Designing a minibinder against a CENP-V/GFA domain-containing protein

The target is a CENP-V/GFA domain-containing protein from Micrococcales, possibly a single domain of it. Its binding site spans several strands and the adjoining loops, with hydrophobic side chains lying among basic ones.

Target sequence: MPTFIHTKPRARKAHTCCCCGRTIHPGEAYTRGVGLDRGAGAWTYRRCAHCAVAVGYVSGLTTAEEFEDRDLIETWEPDGIAENQVRRNVLQAQWRTPTGVLVPVPVLLHEDPAQPWRPTGIHIPLELL

Starting minibinder, 85 residues: MPYDLKIFIFRVKDDDNDGGQDEIILQLEIKDENGNEKEGFVILKKLKKEKAKKVDVIEELEFKVDSEEEIVEIAEKLVKKIIFQ

Predicted complex (target, then binder):
């Protein structure tokens, strides 16, 4: 059973997001993951800030344990407009508007007062552009 | 002995990390007499690649330990061995 360790560095060089494929530019905050498996050893991966939120949200909706990021998003069945926009950005738009502007990092919604720790949705706060 | 301590040693190779800086991660798994489990990590950053290459990618050590203080002592000795050898 692998273990995952996440840190949130700022990029010192260009990297590629393992989920959406966009360039993570120098100066951006991103998530660096380290996977540890007692049989296979250790490996690293990099998620842009946007995909880190999206993967975190979607992985919390499933008990499936061995999805790669993109496969997780591809098999996800989004509910409603906001979730469909997130899925489209991971798989196609790479978090950019048609004019090339990077959208704000998605935010999680916590609308269930009985379970305030559990997200109930995700959306891109486009009003912040 | 009230604790069972397992230490797994990993070498993390990342060619994109600061021009070849490698990491050694010690994953500590602690189980008490009642089967309660705790997990901890020690991360050694900024090792020269030459020293990091001398540590096995996957290594498991197991100890029967009397106290939490002994767990810290074991981890400290391993860290010193990795850094200074």
């Amino acid at each position: 059973m692998p273990t995952f360790i996440h840190t949130k560095p700022r990029a010192r060089k260009a990297h590629t997001c393992c989920c959406c494929g966009r360039t993570i530019h120098p100066g951006e905050a991103y998530t660096r993951g380290v996977g540890l498996d007692r049989g296979a050893g250790a490996w690293t991966y990099r998620r842009c800030a946007h995909c880190a939120v999206a993967v975190g949200y979607v992985s919390g909706l499933t008990t499936a344990e061995e999805f790669e990021d993109r496969d997780l998003i591809e098999t996800w069945e989004p509910d409603g407009i906001a979730e469909n926009q997130v899925r489209r950005n991971v798989l196609q738009a790479q978090w950019r508007t048609p004019t090339g502007v990077l959208v704000p990092v998605p935010v999680l919604l916590h609308e269930d007062p009985a379970q305030p720790w559990r997200p109930t949705g995700i959306h891109i706060p486009l009003e912040l552009l | 002995m009230p604790y069972d301590l397992k230490i797994f040693i990993f070498r993390v190779k990342d060619d994109d990390n600061d021009g070849g800086q490698d990491e050694i991660i010690l994953q500590l798994e602690i189980k008490d007499e009642n089967g309660n489990e705790k997990e901890g990590f020690v991360i050694l950053k900024k090792l020269k690649k030459e020293k990091a290459k001398k540590v096995d990618v996957i290594e498991e050590l197991e100890f029967k330990v009397d106290s939490e203080e002994e767990i810290v002592e074991i981890a400290e000795k391993l860290v010193k061995k990795i850094i200074f050898q």

All structures and binding outcomes here come from computation, and none is a measurement. Each variant is made from the current lead, initially the starting design, and compared with it. Residues belong to the binder unless marked as the target's.

1. The variant combines F8Y, D16E, Q27L and F41Y. F8 in strand 1 rests on target R38, loop residue D16 grazes target K13, H15 and R46, Q27 in strand 2 hydrogen-bonds to target T3, and F41 in strand 3 covers target T3, I5 and L36. It ranks better and becomes the current lead. Y8, L27 and Y41 meet target R38, T3 and I5 respectively, and E39 gains polar contacts. E16 settles among target A11, R12, H15 and Y30, hydrogen-bonding to the R12 backbone and to H15 and Y30. This anchorage plausibly helps, though no substitution is tested alone.

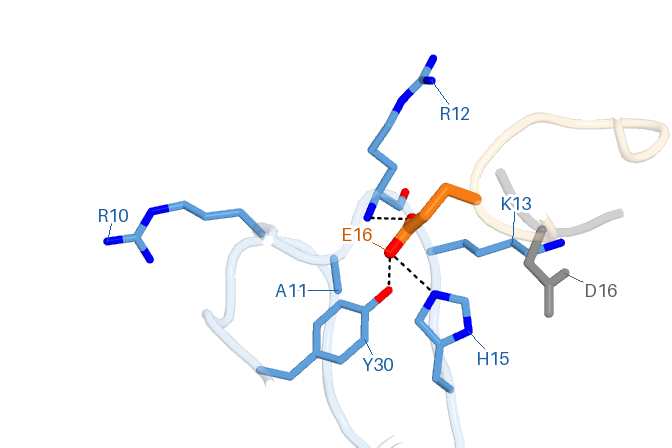
D16E near target R12, H15 and Y30, with the old binder overlaid on the new pose (old side chain gray, new orange, target residues blue). In every panel, a dashed line is a polar contact in that particular model; the description keeps to bonds found in a majority of the models.

2. K13P and E16D alter the loop, where K13 makes a backbone hydrogen bond to target R32 and E16 holds its polar pocket. V57L changes a strand 4 residue with no lasting contact. The set is predicted to destabilize the complex and is dropped. P13 keeps the backbone bond and L57 brushes target R38. D16 retains target H15 and Y30 but loses A11 and R12, a possible cost in this setting.

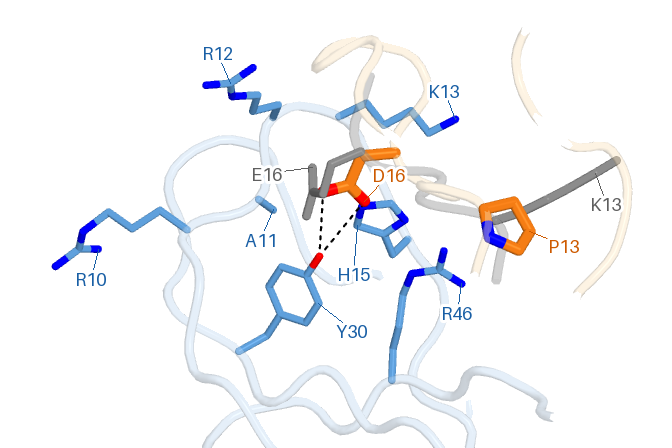
E16D and K13P, with target R12, H15 and Y30.

3. F10L replaces the strand 1 ring lying on target L36, D37, G41 and A42. It comes with E16R in the pocket and I43F in strand 3, where I43 skims target I5. The variant ranks far worse, and no reliable binding geometry emerges. Leucine may cover the patch poorly, and arginine brings positive charge to an already basic region.

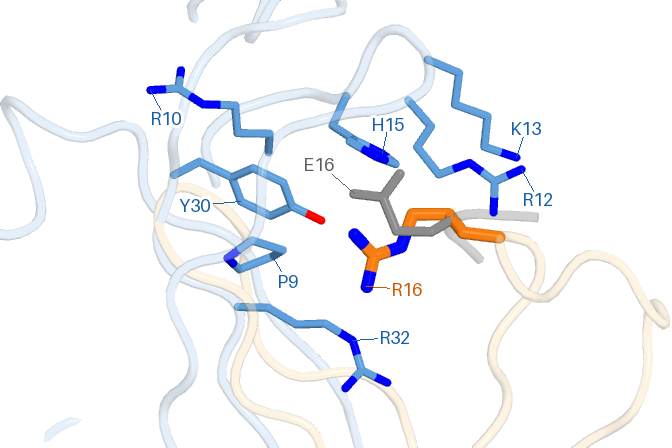
E16R placed on the earlier pose, near target R12, K13 and H15.

4. E16L and I43M revisit the pocket and the light touch on target I5, while I25L changes a strand 2 residue nestled against target I5 and L36. Strong destabilization is predicted, with the binder's placement uncertain. Leucine cannot make the side-chain hydrogen bonds of E16, although the other substitutions may also contribute.

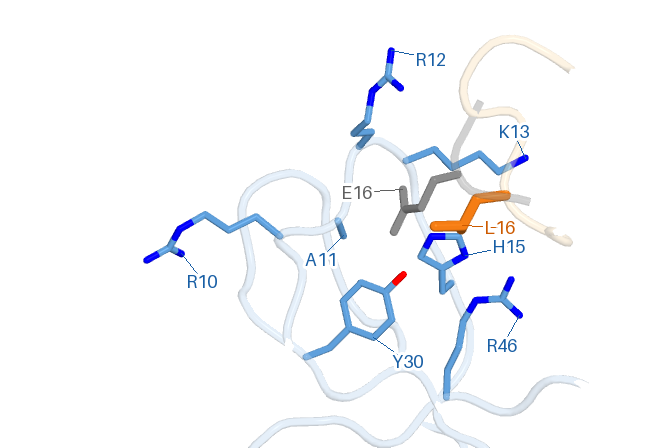
E16L placed on the earlier pose, near target R12, H15 and Y30.

5. F10Y adds a hydroxyl to the ring over target L36, G41 and A42. E29V removes a strand 2 salt bridge to target R38, and V42I changes a strand 3 residue that makes no contact. Predicted to stabilize the complex, the variant takes the lead. Y10 keeps most of the packing and hydrogen-bonds to the target D37 backbone, a likely benefit. V29 still leans on target R38, E37 supplies a replacement salt bridge, and I42 stays clear.

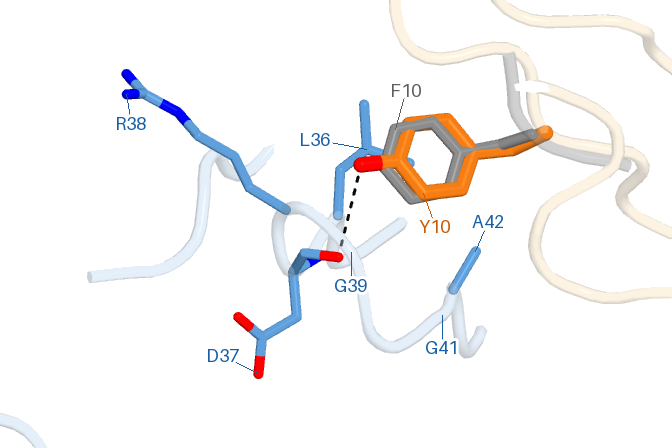
F10Y beside target L36, D37, G41 and A42.

6. K13Q, E37Q and E60P change the residue whose backbone bonds to target R32, the strand 3 partner of target R38, and a strand 4 residue grazing target G39. The ranking is essentially unchanged, and the lead stays. Q13 preserves the backbone bond, Q37 only brushes target R38, and P60 makes no contact. The E37 salt bridge seems dispensable, perhaps because E39 pairs with the same arginine.

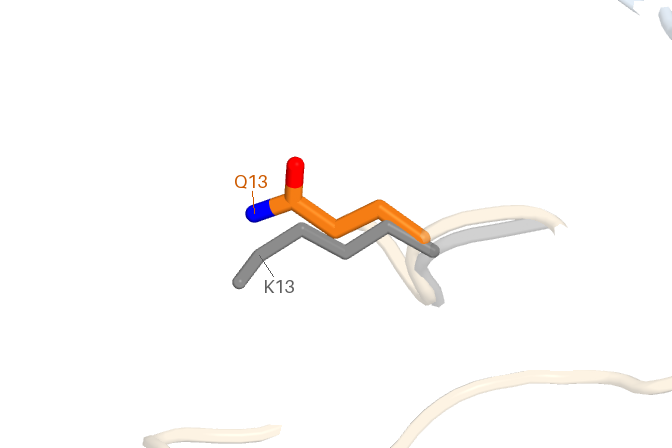
K13Q, with no target residue near enough to show.

7. The substitutions are K13W, D15A and E39Q. K13 bonds to target R32, loop residue D15 pairs with target R32 and R46 and bonds to target K13, and E39 in strand 3 engages target T3 and R38. The variant ranks worse. W13 loses contact, A15 hardly reaches the target, and Q39 keeps only target T3. D14 and E16 pick up salt bridges, but E16 leaves target A11 and R12, suggesting a less favorable loop arrangement.

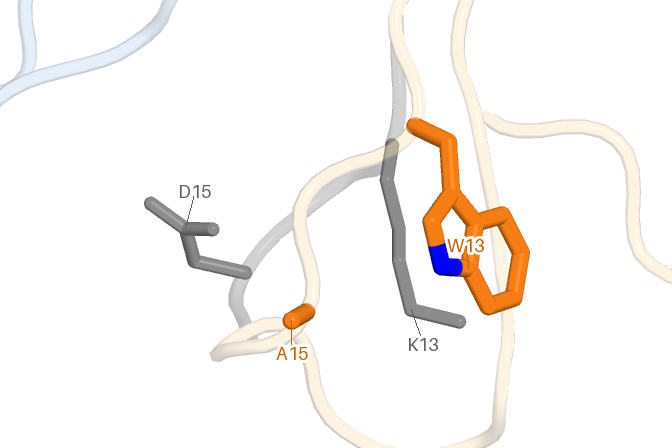
D15A and K13W, with the old binder overlaid on the new pose and no target residue in range.

8. Y10H changes the ring bonded to target D37, Y41K the ring on target I5, and E60R the residue skirting target G39. The complex is predicted to be greatly destabilized. H10 still packs but lacks the hydrogen bond, K41 lies on target T3 and I5, and R60 makes no contact. L27 loses target T3 and L36. Weaker hydrophobic packing and added positive charge are both plausible causes.

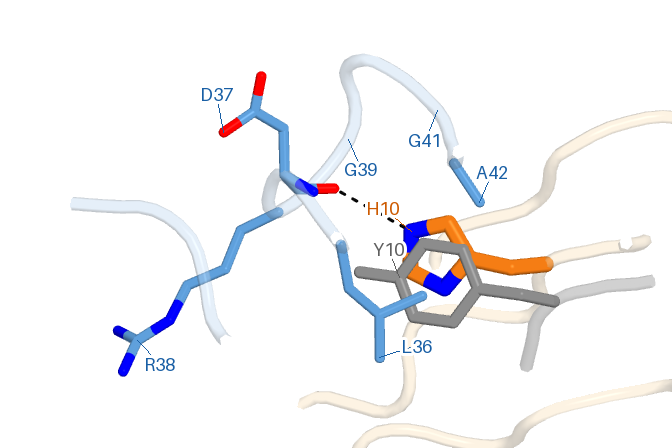
Y10H beside target L36, D37, G41 and A42.

9. K13D and E16D alter the loop's links to target R32 and the pocket. L27H replaces the leucine on target T3 and L36, and D56Y changes a noncontacting strand 4 residue. This combination ranks worse. D13 loses the backbone bond, D16 loses target Y30, H27 keeps only target L36, and Y56 adds no contact. Y10 also gives up its hydrogen bond, so the cost may be spread widely.

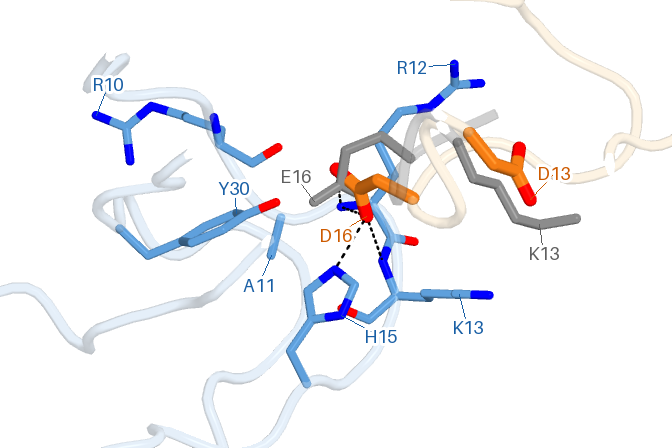
E16D and K13D, with target R12, H15 and Y30.

10. Y10L removes the ring on target L36, G41 and A42. D15N and E23I neutralize acids that pair with target R32, with D15 also reaching target R46 and E23 sitting in strand 2. The variant ranks far worse and cannot be placed with confidence. Losing aromatic packing and charge pairing together probably leaves too little to orient it.

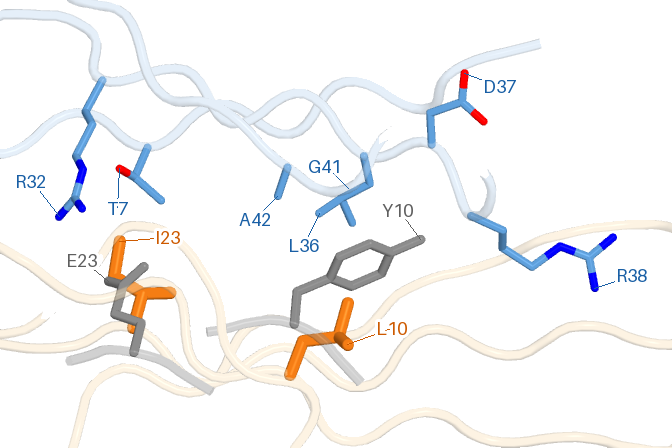
Y10L and E23I, with target R32, L36, D37 and A42.

11. Y10V and E16I put branched aliphatic side chains on the target L36 patch and in the polar pocket, while E60Q alters the marginal contact with target G39. A large destabilization is predicted, without a dependable pose. Neither valine nor isoleucine can replace the side-chain hydrogen bonds removed, which may explain the result.

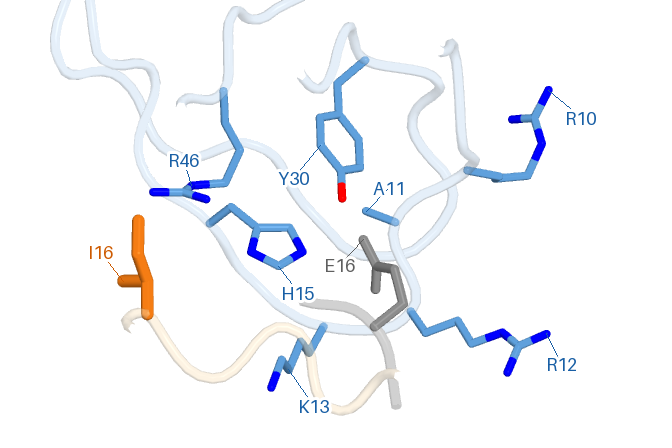
E16I placed on the earlier pose, near target R12, H15 and Y30.

12. E16A truncates the pocket residue, D18K reverses a loop charge that has no steady partner, and E39F replaces the acid bound to target T3 and R38. The design ranks far worse, its binding mode unresolved. Removing these acids and adding a lysine probably suits the arginine-rich site poorly.

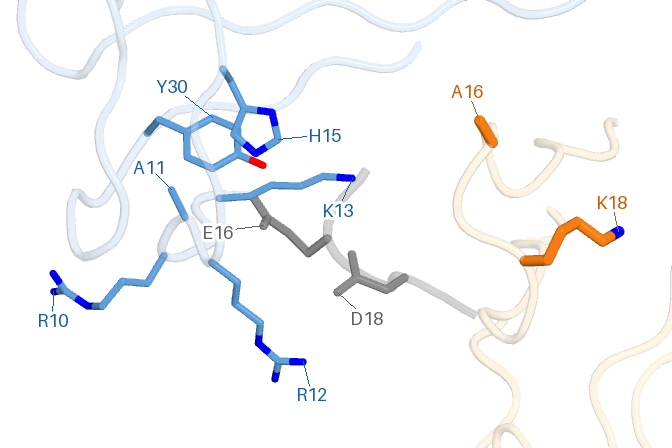
E16A and D18K placed on the earlier pose, near target R12, K13 and H15.

13. Y8F removes the hydroxyl from the ring on target R38, E16S shortens the pocket residue, and V57A trims a light contact with target G39, A40 and G41. The variant ranks level with the lead and is not retained. F8 packs as before, A57 loses contact, and S16 only grazes target R12 and Y30. Y10 gains packing on target D37, while L27 leaves target L36. The pocket's hydrogen bonds thus appear optional here, and the contacts do not explain why serine is tolerated.

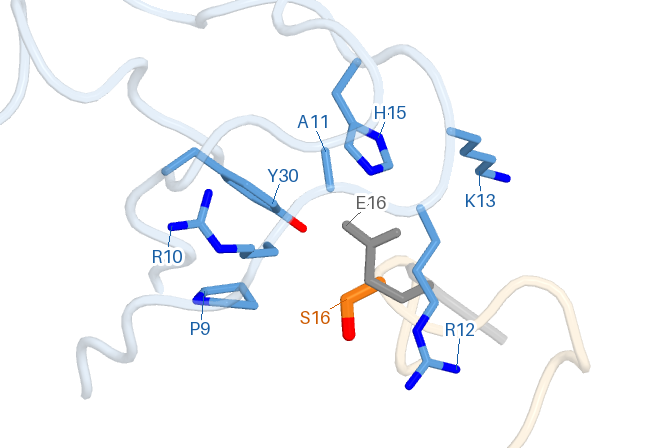
E16S near target R12, H15 and Y30.

14. Y10N and V12A shrink the strand 1 residues on the target L36 patch and target V34. K13E and E60R reverse charges at positions touching target R32 and G39. Destabilization is predicted. N10 still packs but lacks the bond to target D37, A12 makes only glancing contacts, E13 keeps the backbone bond, and R60 makes none. Thinner strand 1 packing probably outweighs a new contact between I43 and target I5.

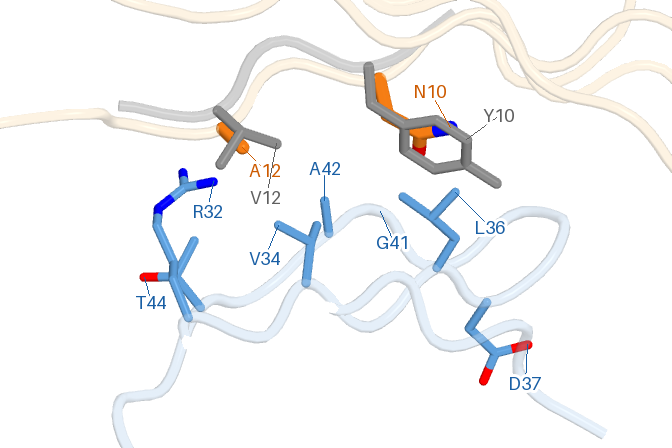
Y10N and V12A, with target V34, L36, D37 and A42.

15. Y8D and Y41T replace the rings on target R38 and I5, and E16A again truncates the pocket residue. The result ranks far worse. D8 forms a salt bridge with target R38, T41 still touches target I5, and A16 moves to target T44 and R46. The backbone bonds from K13 and D15 vanish, as does the E37 salt bridge. The new ion pair apparently cannot offset a displaced loop and the lost rings.

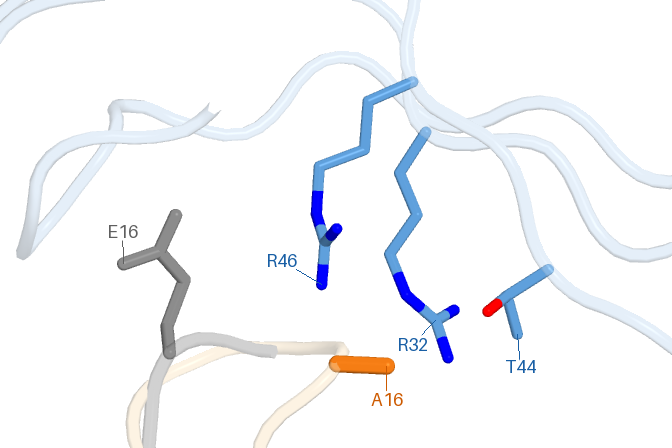
E16A near target R32, T44 and R46, with the old binder overlaid on the new pose.

16. K13P, at the backbone link to target R32, accompanies V55G and V57L in strand 4. V55 has no stable contact, and V57 skims target G39, A40 and G41. The variant ranks better and becomes the current lead. P13 retains its bond, G55 forms a backbone-to-backbone hydrogen bond with target A42, L57 packs against target G39 and A40, and Y8 also reaches G39. Glycine may let the strand approach more closely. K13P and V57L also appear in variant 2, so their value may depend on context.

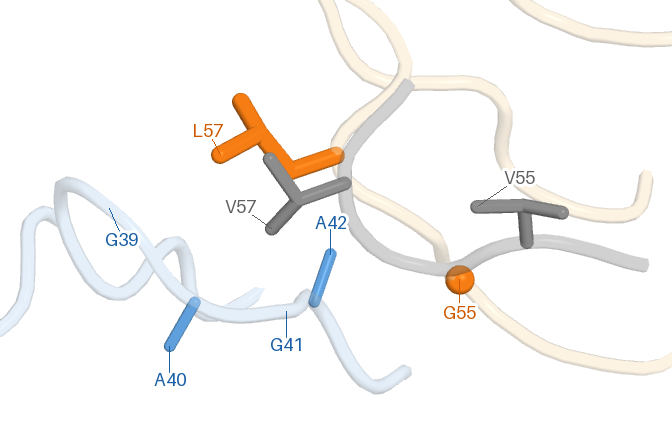
V57L and V55G beside target G39, A40, G41 and A42.

17. D18P removes a loop salt bridge to target K13. G40F in strand 3 and K54E in a loop change positions without lasting contacts. These substitutions are predicted to destabilize the complex. P18 rests on target R12, F40 and E54 stay clear, and I25 gains target L36. D15 loses its backbone bond and E16 its packing on target H15. The loop may fit less well, or phenylalanine may strain the binder's fold.

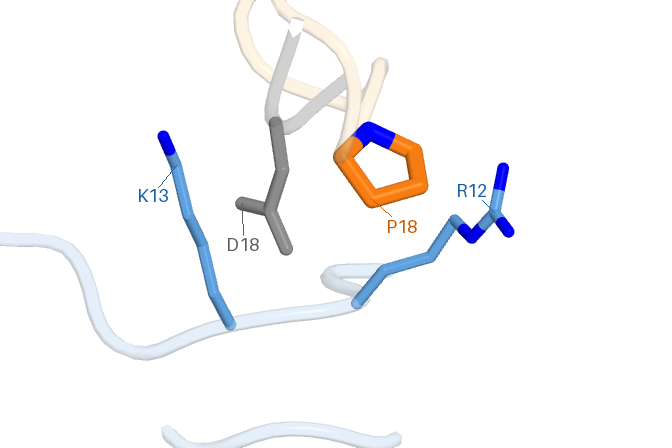
D18P beside target R12 and K13.

18. R11H changes a noncontacting strand 1 residue. In the loop, E16D shortens the pocket acid, N17S alters a light contact with target K13, and D18P removes the salt bridge to that lysine. The variant ranks better and takes the lead. D16 bonds to target H15, Y30 and the R12 backbone, S17 and P18 brush target R12, and H11 stays clear. I25 gains target L36, while D15 loses its target R32 salt bridge and trades its bond to target K13 for packing. The reshaped loop may seat aspartate better than before, but the contacts alone do not explain the gain.

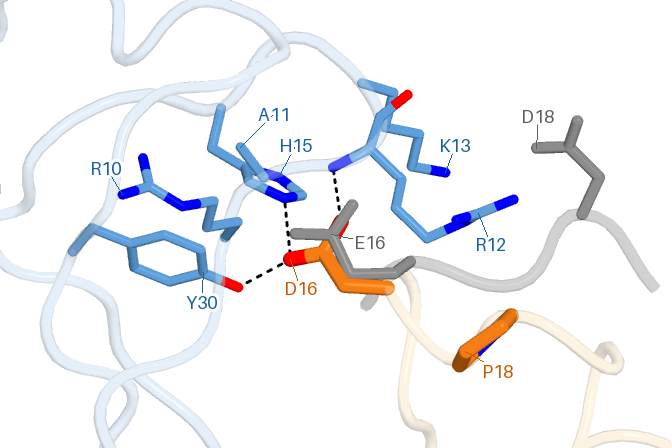
E16D and D18P, with target R12, K13, H15 and Y30.

Variant 18 is the best design overall and carries the substitutions accumulated through variants 1, 5, 16 and 18, with position 16 back at aspartate. It ranks far better than the starting design, and its interface is predicted with confidence.

Final sequence: MPYDLKIYIYHVPDDDSPGGQDEIILLLVIKDENGNEKEGYIILKKLKKEKAKKGDLIEELEFKVDSEEEIVEIAEKLVKKIIFQ

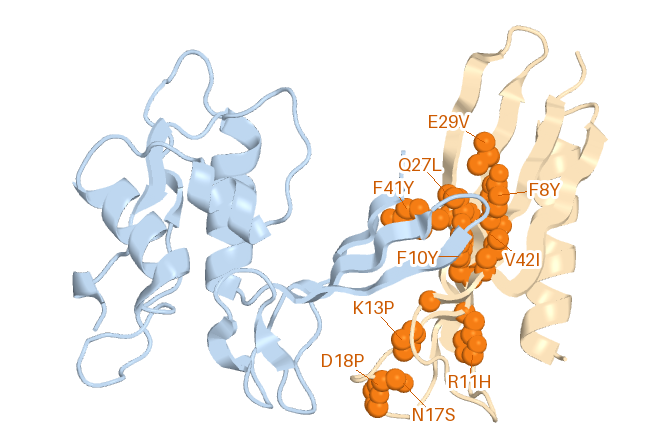
The final complex, with the target pale blue, the binder pale orange and side chains that differ from the start as orange spheres.

The predictions favor an aromatic residue at position 10, preferably tyrosine, which covers target L36, G41 and A42 and bonds to the D37 backbone. Around it, V12, I25, L27 and Y41 provide hydrophobic cover for target V34, L36, I5 and T3, while a ring at position 8 rests on target R38. In strand 4, the favored pairing is glycine at 55, bonded to the target A42 backbone, with leucine at 57.

The basic parts of the site are predicted to suit acids: D15 for target R46, E23 for target R32, and E39, optionally with E37, for target R38. Position 16 favors glutamate or, in a suitable loop, aspartate, reaching target R12, H15 and Y30, although serine is tolerated. Position 13 contributes through its backbone and accepts lysine, glutamine or proline.

The predictions argue against nonaromatic residues or histidine at 10, nonpolar or basic residues at 16, loss of the ring at 41, and removal of several acids at once. Because every variant combines substitutions, these preferences remain inferences about individual positions.